Substitutions in a minibinder against dipicolinate synthase subunit A

The target is dipicolinate synthase subunit A from Rhodopseudomonas.

Target sequence: MGPAHQEANGRIAVCVVGDGDVVVQLLERLANMGVRVHATADTIDDYSVLERIGAVPHRFEDMPAVAAGIDLLISTSFSRPIGATVLARLPESAVVIDLAGPPGSVDFEVAQRLARRAIWEPPVDGRFDASWRSVADQIEKL

Starting binder sequence: DRAREALDSLKDAARDGRFNPFFRFNYLMYFDRLSDSSALEVVRFARRYAKRNPNFKEFYRDVKKRFGRRR

Computed backbone of the complex, before any changes:
Amino acid sequence: MGPAHQEANGRIAVCVVGDGDVVVQLLERLANMGVRVHATADTIDDYSVLERIGAVPHRFEDMPAVAAGIDLLISTSFSRPIGATVLARLPESAVVIDLAGPPGSVDFEVAQRLARRAIWEPPVDGRFDASWRSVADQIEKL
Amino acid sequence: DRAREALDSLKDAARDGRFNPFFRFNYLMYFDRLSDSSALEVVRFARRYAKRNPNFKEFYRDVKKRFGRRR
Repeated sequence: MGPAHQEANGRIAVCVVGDGDVVVQLLERLANMGVRVHATADTIDDYSVLERIGAVPHRFEDMPAVAAGIDLLISTSFSRPIGATVLARLPESAVVIDLAGPPGSVDFEVAQRLARRAIWEPPVDGRFDASWRSVADQIEKL
Repeated sequence: DRAREALDSLKDAARDGRFNPFFRFNYLMYFDRLSDSSALEVVRFARRYAKRNPNFKEFYRDVKKRFGRRR
């Protein structure tokens, strides 16, 4: 069954992993992009935010099972690191963007070993707009 | 200040038990992006810390070597 699985006509699946204000800001912008949104959720408030924008919530522990359906994975903090179990399950065409401060929250050695496209774009002076531009650029390329 | 950010990240990882091969690899990639002055501060800190913390000796050797290759 070839391209028939893409009935949304190339709508990519974007997953945001992490917590905090940057996640909320990403979700608000992604909701306006027409992409399929997945995100990690830990609290009732997390689920409420995700429900409001029509995003699919997941526990962080379930990310290895979710990874196979994700085209763009956005990692935001060390509290939810992205390691081999997730990276190995991503589609070969997937892109990983790491928005965490130094030294990032994605296992870049594993990503390199697995030939996964992983980009570290730490916030410049904490500015979200630059981080969003990097995310938006990757969405347009997919 | 990049030096302060770089040092705080390393100190936090040491304190929180997050100094593992994953963190170390990423930190070395980050280290390569630091200015010479910031990188030197990291090397000096790593040298002092390794004296009391043998598990940092290999890390100190790595940053010292990478700093020396900046020529």

Every structure and outcome described here is predicted by computation, not measured.

Mutant 1. The starting binder, which serves as the reference until a mutant improves on it, receives E5M/Y30Q. Its Glu5, in helix 1, rests against target Pro102, and its Tyr30, in helix 2, touches target Pro102 and Trp120. The calculation strongly disfavors the pair and finds no reliable binding mode. Losing an aromatic ring beside proline and tryptophan may be costly, but the two effects cannot be separated.

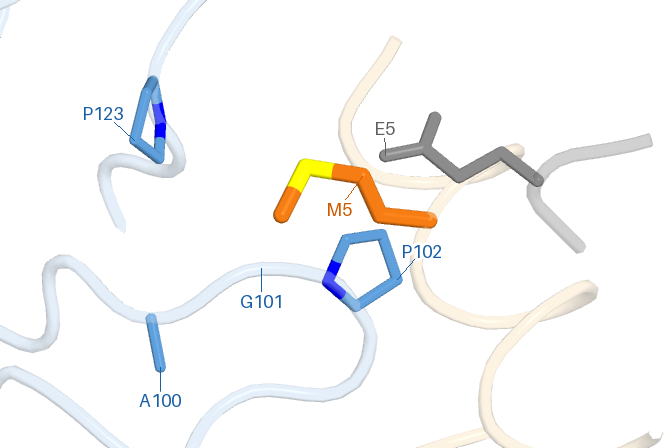
E5M on the reference pose near target Pro102 and Pro123, with the old side chain gray, the new one orange and target residues blue. Throughout, dashed lines are the polar contacts of just the one model drawn; the discussion ignores those that don't recur across predictions.

Mutant 2. N26S shortens a helix 2 residue that touches target Pro103 and hydrogen-bonds to the backbone of Pro103, Val106 and Phe108. This mutant is strongly disfavored, and its position on the target becomes uncertain. An asparagine amide can donate and accept hydrogen bonds across several backbone groups, which serine's short hydroxyl probably cannot span.

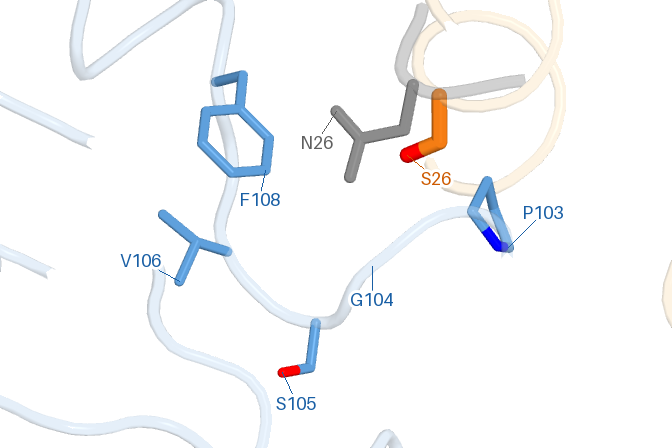
N26S on the reference pose, beside target Pro103, Val106 and Phe108.

Mutant 3. F22L replaces a helix 2 ring that lies against target Pro81, Ser105, Val106 and Asp107. The calculation is indifferent, and the reference stands. Leu22 touches target Phe78 and Asp107, while binder Asn26 loses its bond to the Phe108 backbone. A smaller hydrophobic side chain seems adequate here.

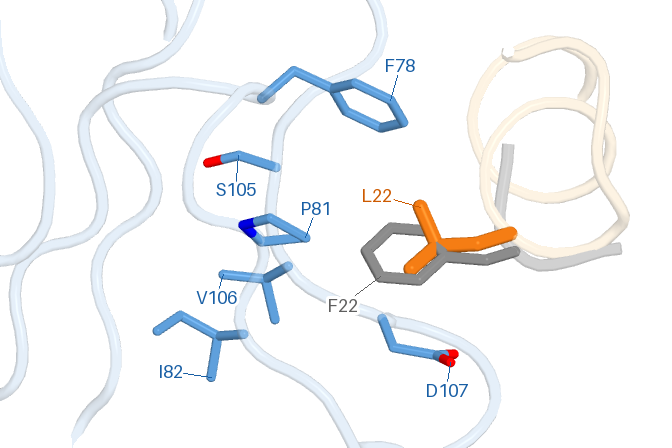
F22L among target Phe78, Pro81, Ser105, Val106 and Asp107.

Mutant 4. P21R alters a helix 2 proline that has no consistent contact with the target. The calculation strongly favors it, and it becomes the reference. Arg21 forms salt bridges with target Asp107 and Glu109. Its long, positively charged side chain reaches both carboxylates, which likely explains the gain in predicted binding.

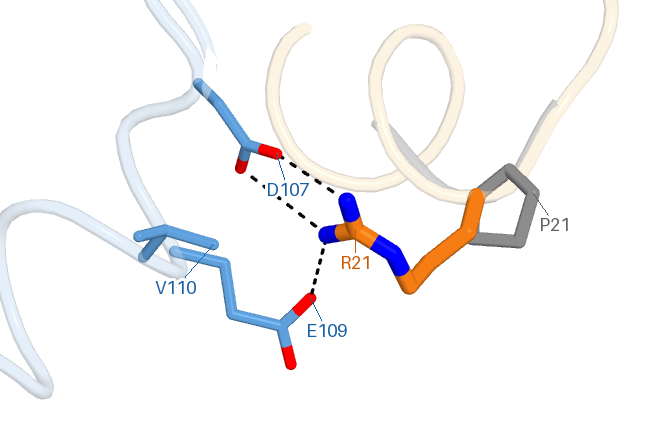
P21R beside target Asp107, Glu109 and Val110.

Mutant 5. F23Y/P54R combines substitutions in helices 2 and 4. In the reference, Phe23 touches target Phe78 and Pro103, whereas Pro54 lies off the interface. The combination is strongly disfavored. Tyr23 keeps only Pro103, and Arg54 finds no partner. Binder Phe22 also loses target Pro81, and binder Tyr27 loses Pro103. Packing appears to loosen, though this mutant alone cannot show which substitution is responsible.

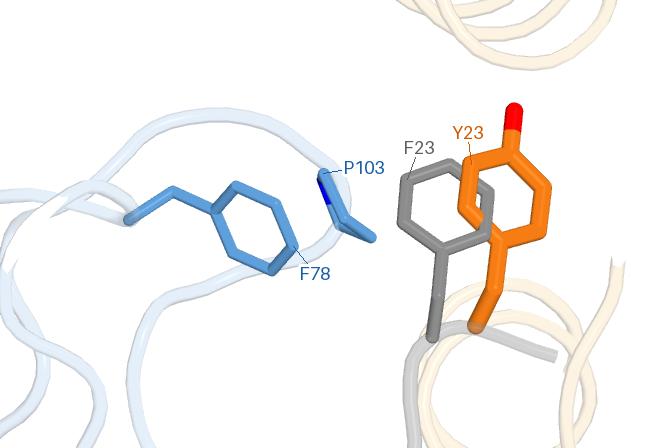
F23Y with target Phe78 and Pro103.

Mutant 6. N26F puts an aromatic ring in place of the amide that now hydrogen-bonds to the backbone of target Pro103 and Val106. It is heavily disfavored by the calculation, which yields no dependable pose. Phenylalanine cannot make those bonds and may crowd the loop. Together with N26S, this suggests that the site needs both the reach and the polarity of asparagine.

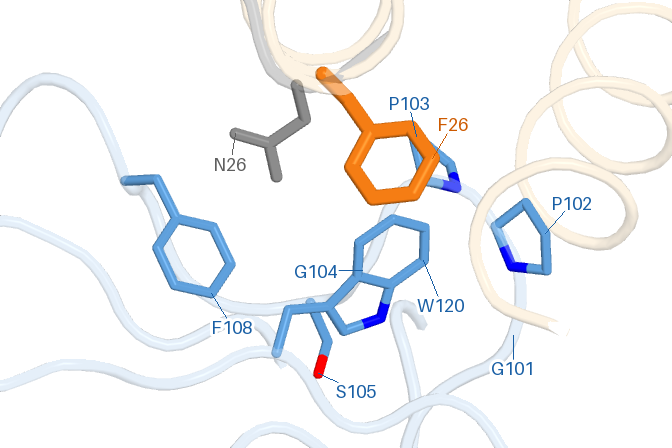
N26F on the reference pose, near target Pro103, Phe108 and Trp120.

Mutant 7. R21P/F22R restores the proline and moves the arginine one position along. Arg21 had paired with target Asp107 and Glu109, and Phe22 had touched target Phe78, Pro81 and Ser105 through Asp107. The calculation strongly disfavors the result and cannot place the binder with confidence. Arginine at 22 apparently does not make up for removing both the salt-bridging residue and the ring.

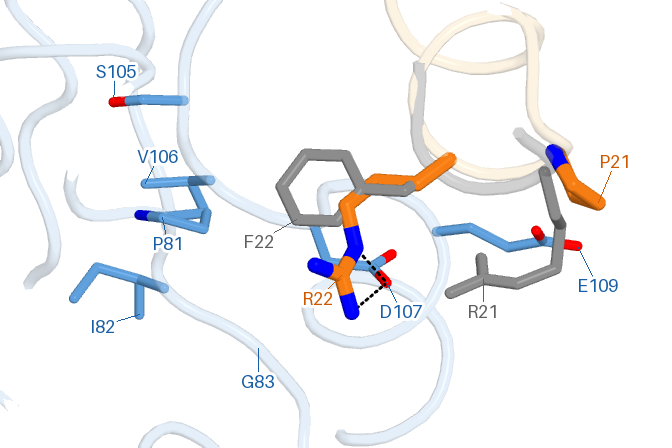
R21P/F22R near target Pro81, Val106, Asp107 and Glu109.

Mutant 8. F23Y, taken alone, adds a hydroxyl to the ring touching target Phe78 and Pro103. It is disfavored, though less than with P54R. Tyr23 retains Pro103, but both it and binder Arg18 lose contact with target Phe78. In this reference, the hydroxyl may disturb the packing around that ring.

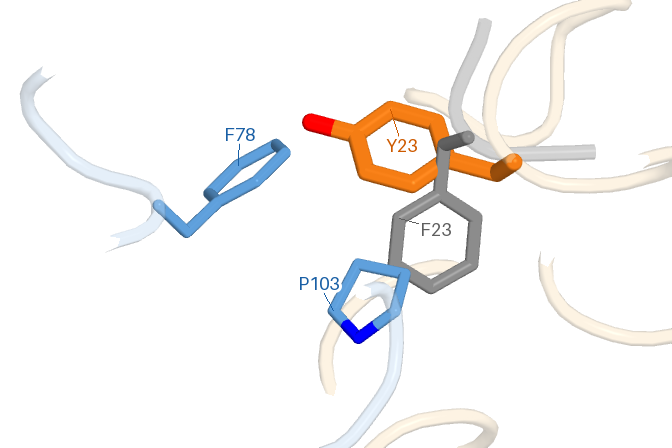
F23Y shown against target Phe78 and Pro103.

Mutant 9. F22R replaces the ring lying on target Phe78, Pro81 and Ser105 through Asp107, with Arg21 left in place. The calculation disfavors it. Arg22 touches only Asp107, without a salt bridge, and binder Arg18 loses target Phe78, although binder Arg33 gains a hydrogen bond to the target Trp120 backbone. Since leucine was tolerated, position 22 seems to prefer a nonpolar side chain, even beside an acidic residue.

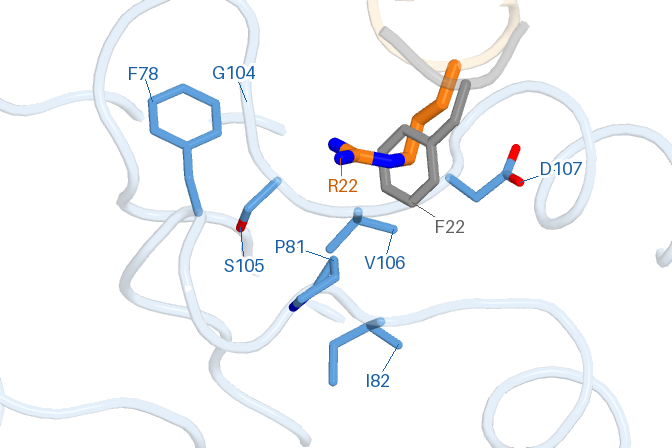
F22R among target Phe78, Pro81, Val106 and Asp107.

Mutant 10. Y27M/M29L changes two helix 2 residues, of which Tyr27 touches target Pro103 and Met29 touches target Phe108. The pair is favored and joins P21R in the new reference. Met27 covers both Pro102 and Pro103, and Leu29 both Phe108 and Trp120. Binder Asn26 gains contact with target Trp120, and binder Tyr30 with Pro122. Binder Ser9 trades its backbone hydrogen bond to Pro102 for simple packing, while binder Arg18 and Phe22 lose target Phe78 and Pro81, respectively. Broader nonpolar coverage of the prolines and aromatic rings probably outweighs these losses, but neither substitution can be credited individually.

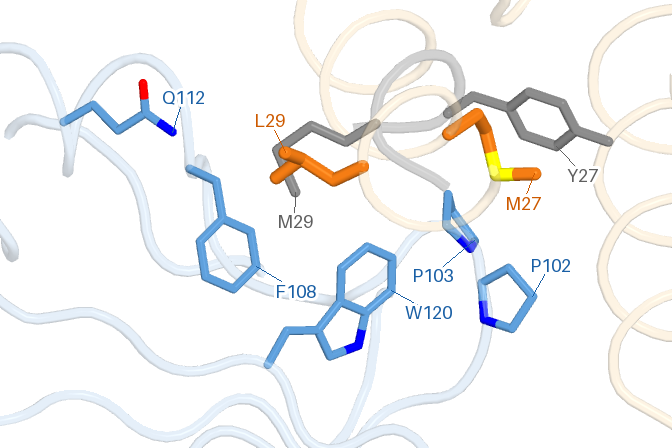
Y27M/M29L with target Pro102, Pro103, Phe108 and Trp120.

Mutant 11. A6N enlarges a helix 1 alanine that only grazes target Pro102. It proves strongly disfavored. Asn6 contacts Pro102 and hydrogen-bonds to the target Pro123 backbone, and binder Phe22 regains Pro81. However, binder Glu5 and Ser9 both lose Pro102, and Arg21 loses its salt bridge to target Glu109. The larger side chain may shift the binder, gaining one hydrogen bond at the expense of established contacts.

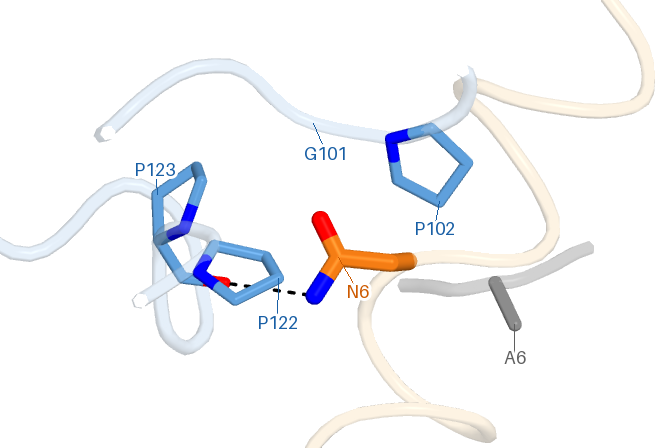
A6N near target Pro102 and Pro123, with the earlier binder overlaid on the mutant's pose.

Mutant 12. In A13L/R33K, Ala13 of helix 1 has no regular target partner, while Arg33 of helix 2 hydrogen-bonds to the target Trp120 backbone and touches Pro122. The calculation disfavors the mutant. Leu13 reaches target Pro103, Lys33 keeps arginine's interactions and adds packing against Trp120, and binder Phe22 loses target Ser105. These mostly added contacts do not explain the decline.

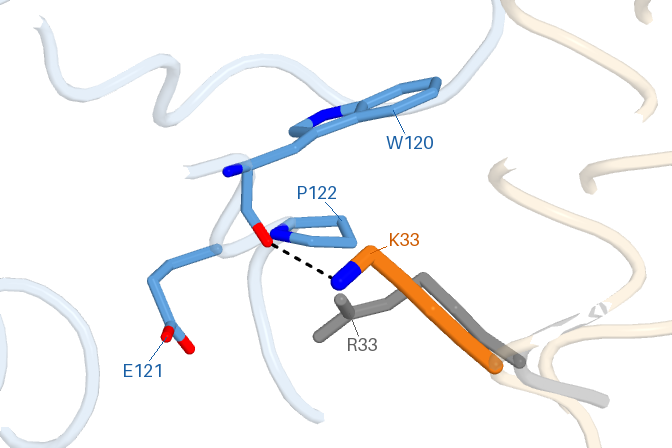
R33K beside target Trp120, Glu121 and Pro122.

Mutant 13. F23Y/R33K alters the ring that now touches only target Pro103, along with the arginine at target Trp120 and Pro122. The mutant is neither favored nor disfavored and is not retained. Tyr23 stays on Pro103, and Lys33 again keeps the backbone bond while touching Trp120 and Pro122. Lysine thus seems acceptable, which casts suspicion on A13L in the preceding mutant.

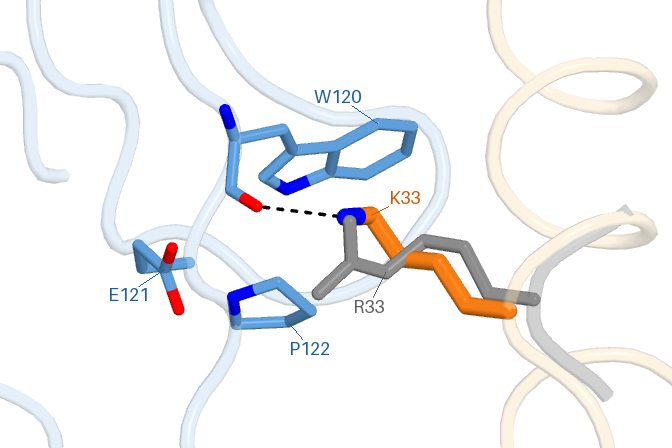
R33K with target Trp120, Glu121 and Pro122.

Mutant 14. F23Y is applied alone to the current reference, where Phe23 rests on target Pro103. The calculation shows no preference. Tyr23 keeps that contact. The contrast with mutant 8 may arise because position 23 no longer has a contact with target Phe78 to lose.

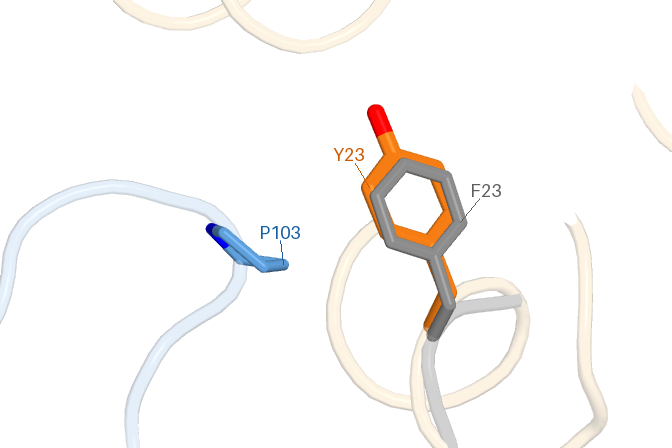
F23Y next to target Pro103.

Mutant 15. F25R replaces the helix 2 ring that lies against target Phe108 and Glu109. It is strongly disfavored by the calculation. Arg25 forms salt bridges with target Asp107 and Glu109 but leaves Phe108. Binder Arg21 loses its bridge to Glu109, and binder Leu29 loses target Trp120, although binder Ser9 regains its bond to the Pro102 backbone and Phe22 its contact with Pro81. The second arginine probably competes for carboxylates already engaged while sacrificing aromatic packing.

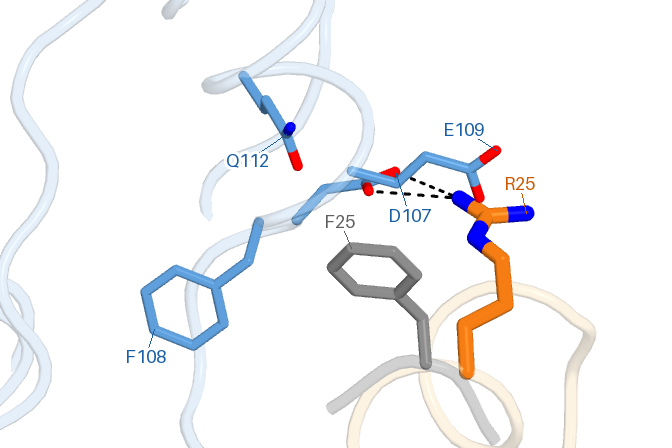
F25R near target Asp107, Phe108 and Glu109.

Mutant 16. P54R, by itself, replaces the helix 4 proline that lies off the interface. The calculation rates it level with the reference. Arg54 likewise makes no lasting target contact, so the contacts leave the severity of mutant 5, built on an earlier reference, unexplained.

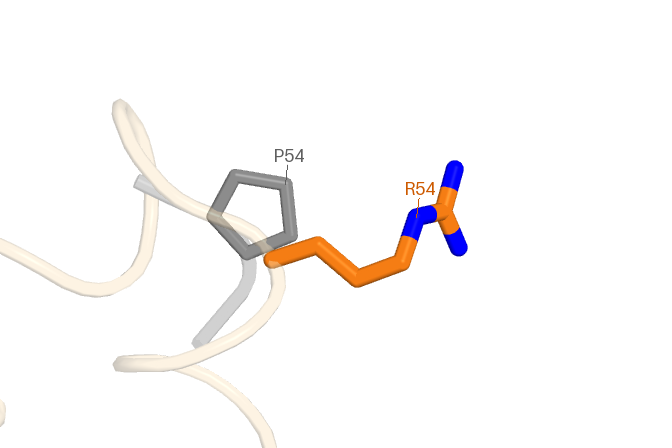
P54R, with no target residue close enough to draw.

Mutant 17. E5F/R33L makes two charged positions hydrophobic. Glu5 touches target Pro102, and Arg33 bonds to the target Trp120 backbone and touches Pro122. The pair is strongly disfavored. Phe5 and Leu33 keep their respective prolines, but the hydrogen bond disappears. That loss is a plausible cause, since lysine preserves the bond and can be tolerated, but E5F may also contribute.

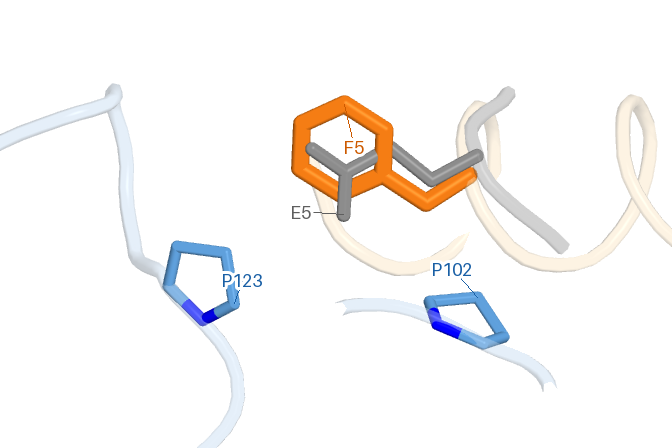
E5F beside target Pro102 and Pro123.

Mutant 18. D12R/R48E reverses charges in helices 1 and 3, where neither residue consistently meets the target. The outcome is neutral, and the reference stays. Neither Arg12 nor Glu48 engages the target, which probably explains the lack of effect.

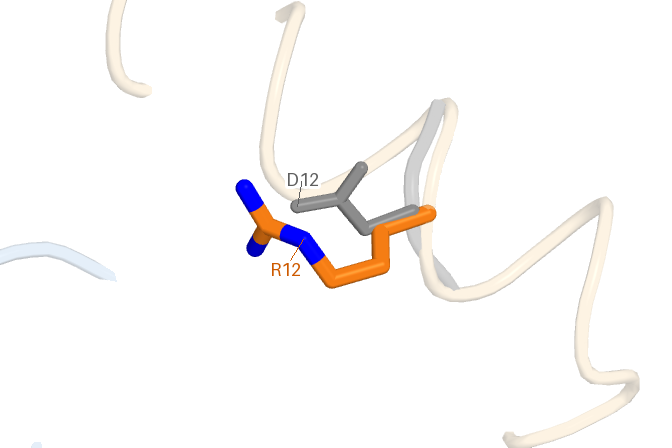
D12R, with no target residue in drawing range.

Mutant 19. R33K/G68A pairs a change to the arginine at target Trp120 and Pro122 with one to a helix 4 glycine outside the interface. The calculation does not distinguish it from the reference. Lys33 again keeps the backbone bond and touches both residues, while Ala68 gains no partner. Either basic side chain appears to serve at position 33.

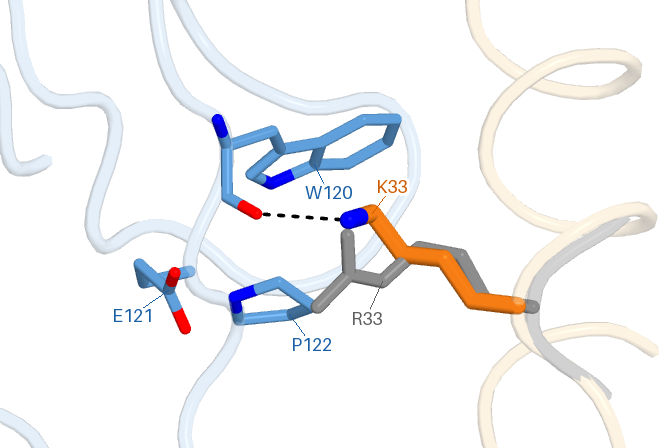
R33K alongside target Trp120, Glu121 and Pro122.

The best design overall is mutant 10, carrying P21R/Y27M/M29L. The calculation strongly favors it over the starting binder and models its interface with confidence.

Final binder sequence: DRAREALDSLKDAARDGRFNRFFRFNMLLYFDRLSDSSALEVVRFARRYAKRNPNFKEFYRDVKKRFGRRR

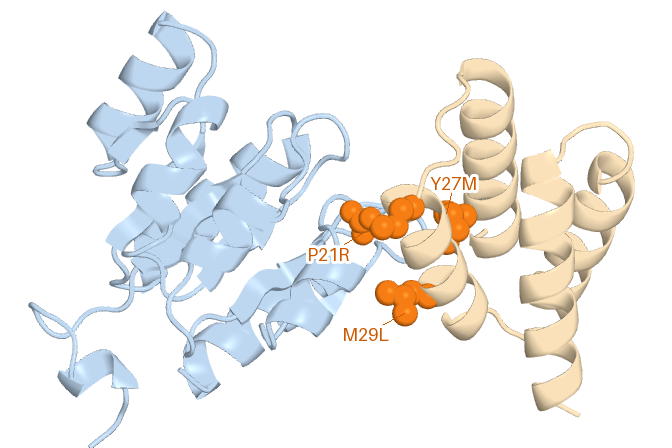
The final complex, with the target pale blue, the binder pale orange and the side chains that differ from the start as orange spheres.

The predictions favor a binder whose helix 2 lies across the target's Pro102–Asp107 loop and the adjoining Phe108, Glu109 and Trp120. Three polar positions stand out. Asparagine at 26 bonds to the loop backbone, and neither serine nor phenylalanine replaces it. Arginine at 21 pairs with target Asp107 and Glu109, despite lying near the like-charged target Arg113. Arginine or lysine at 33 bonds to the target Trp120 backbone.

Around these, the predictions favor largely nonpolar side chains. Binder position 22 takes phenylalanine, or leucine as tested on the starting design, and 23 takes phenylalanine or, in the final setting, tyrosine. Binder Phe25 covers target Phe108, while Met27 and Leu29, favored as a pair, extend over Pro102, Pro103, Phe108 and Trp120. Binder Tyr30 spans Pro102, Trp120 and Pro122, and Glu5 and Ser9 add contacts to Pro102 from helix 1.

The calculation argues against arginine at binder positions 22 and 25, asparagine at 6 and, less certainly, leucine at 13. Both pairs that make position 5 hydrophobic also fare badly, though each alters another contact residue. The tested changes away from the interface bring no predicted gain, and a new hydrogen bond or salt bridge appears to be a poor trade when it displaces existing contacts.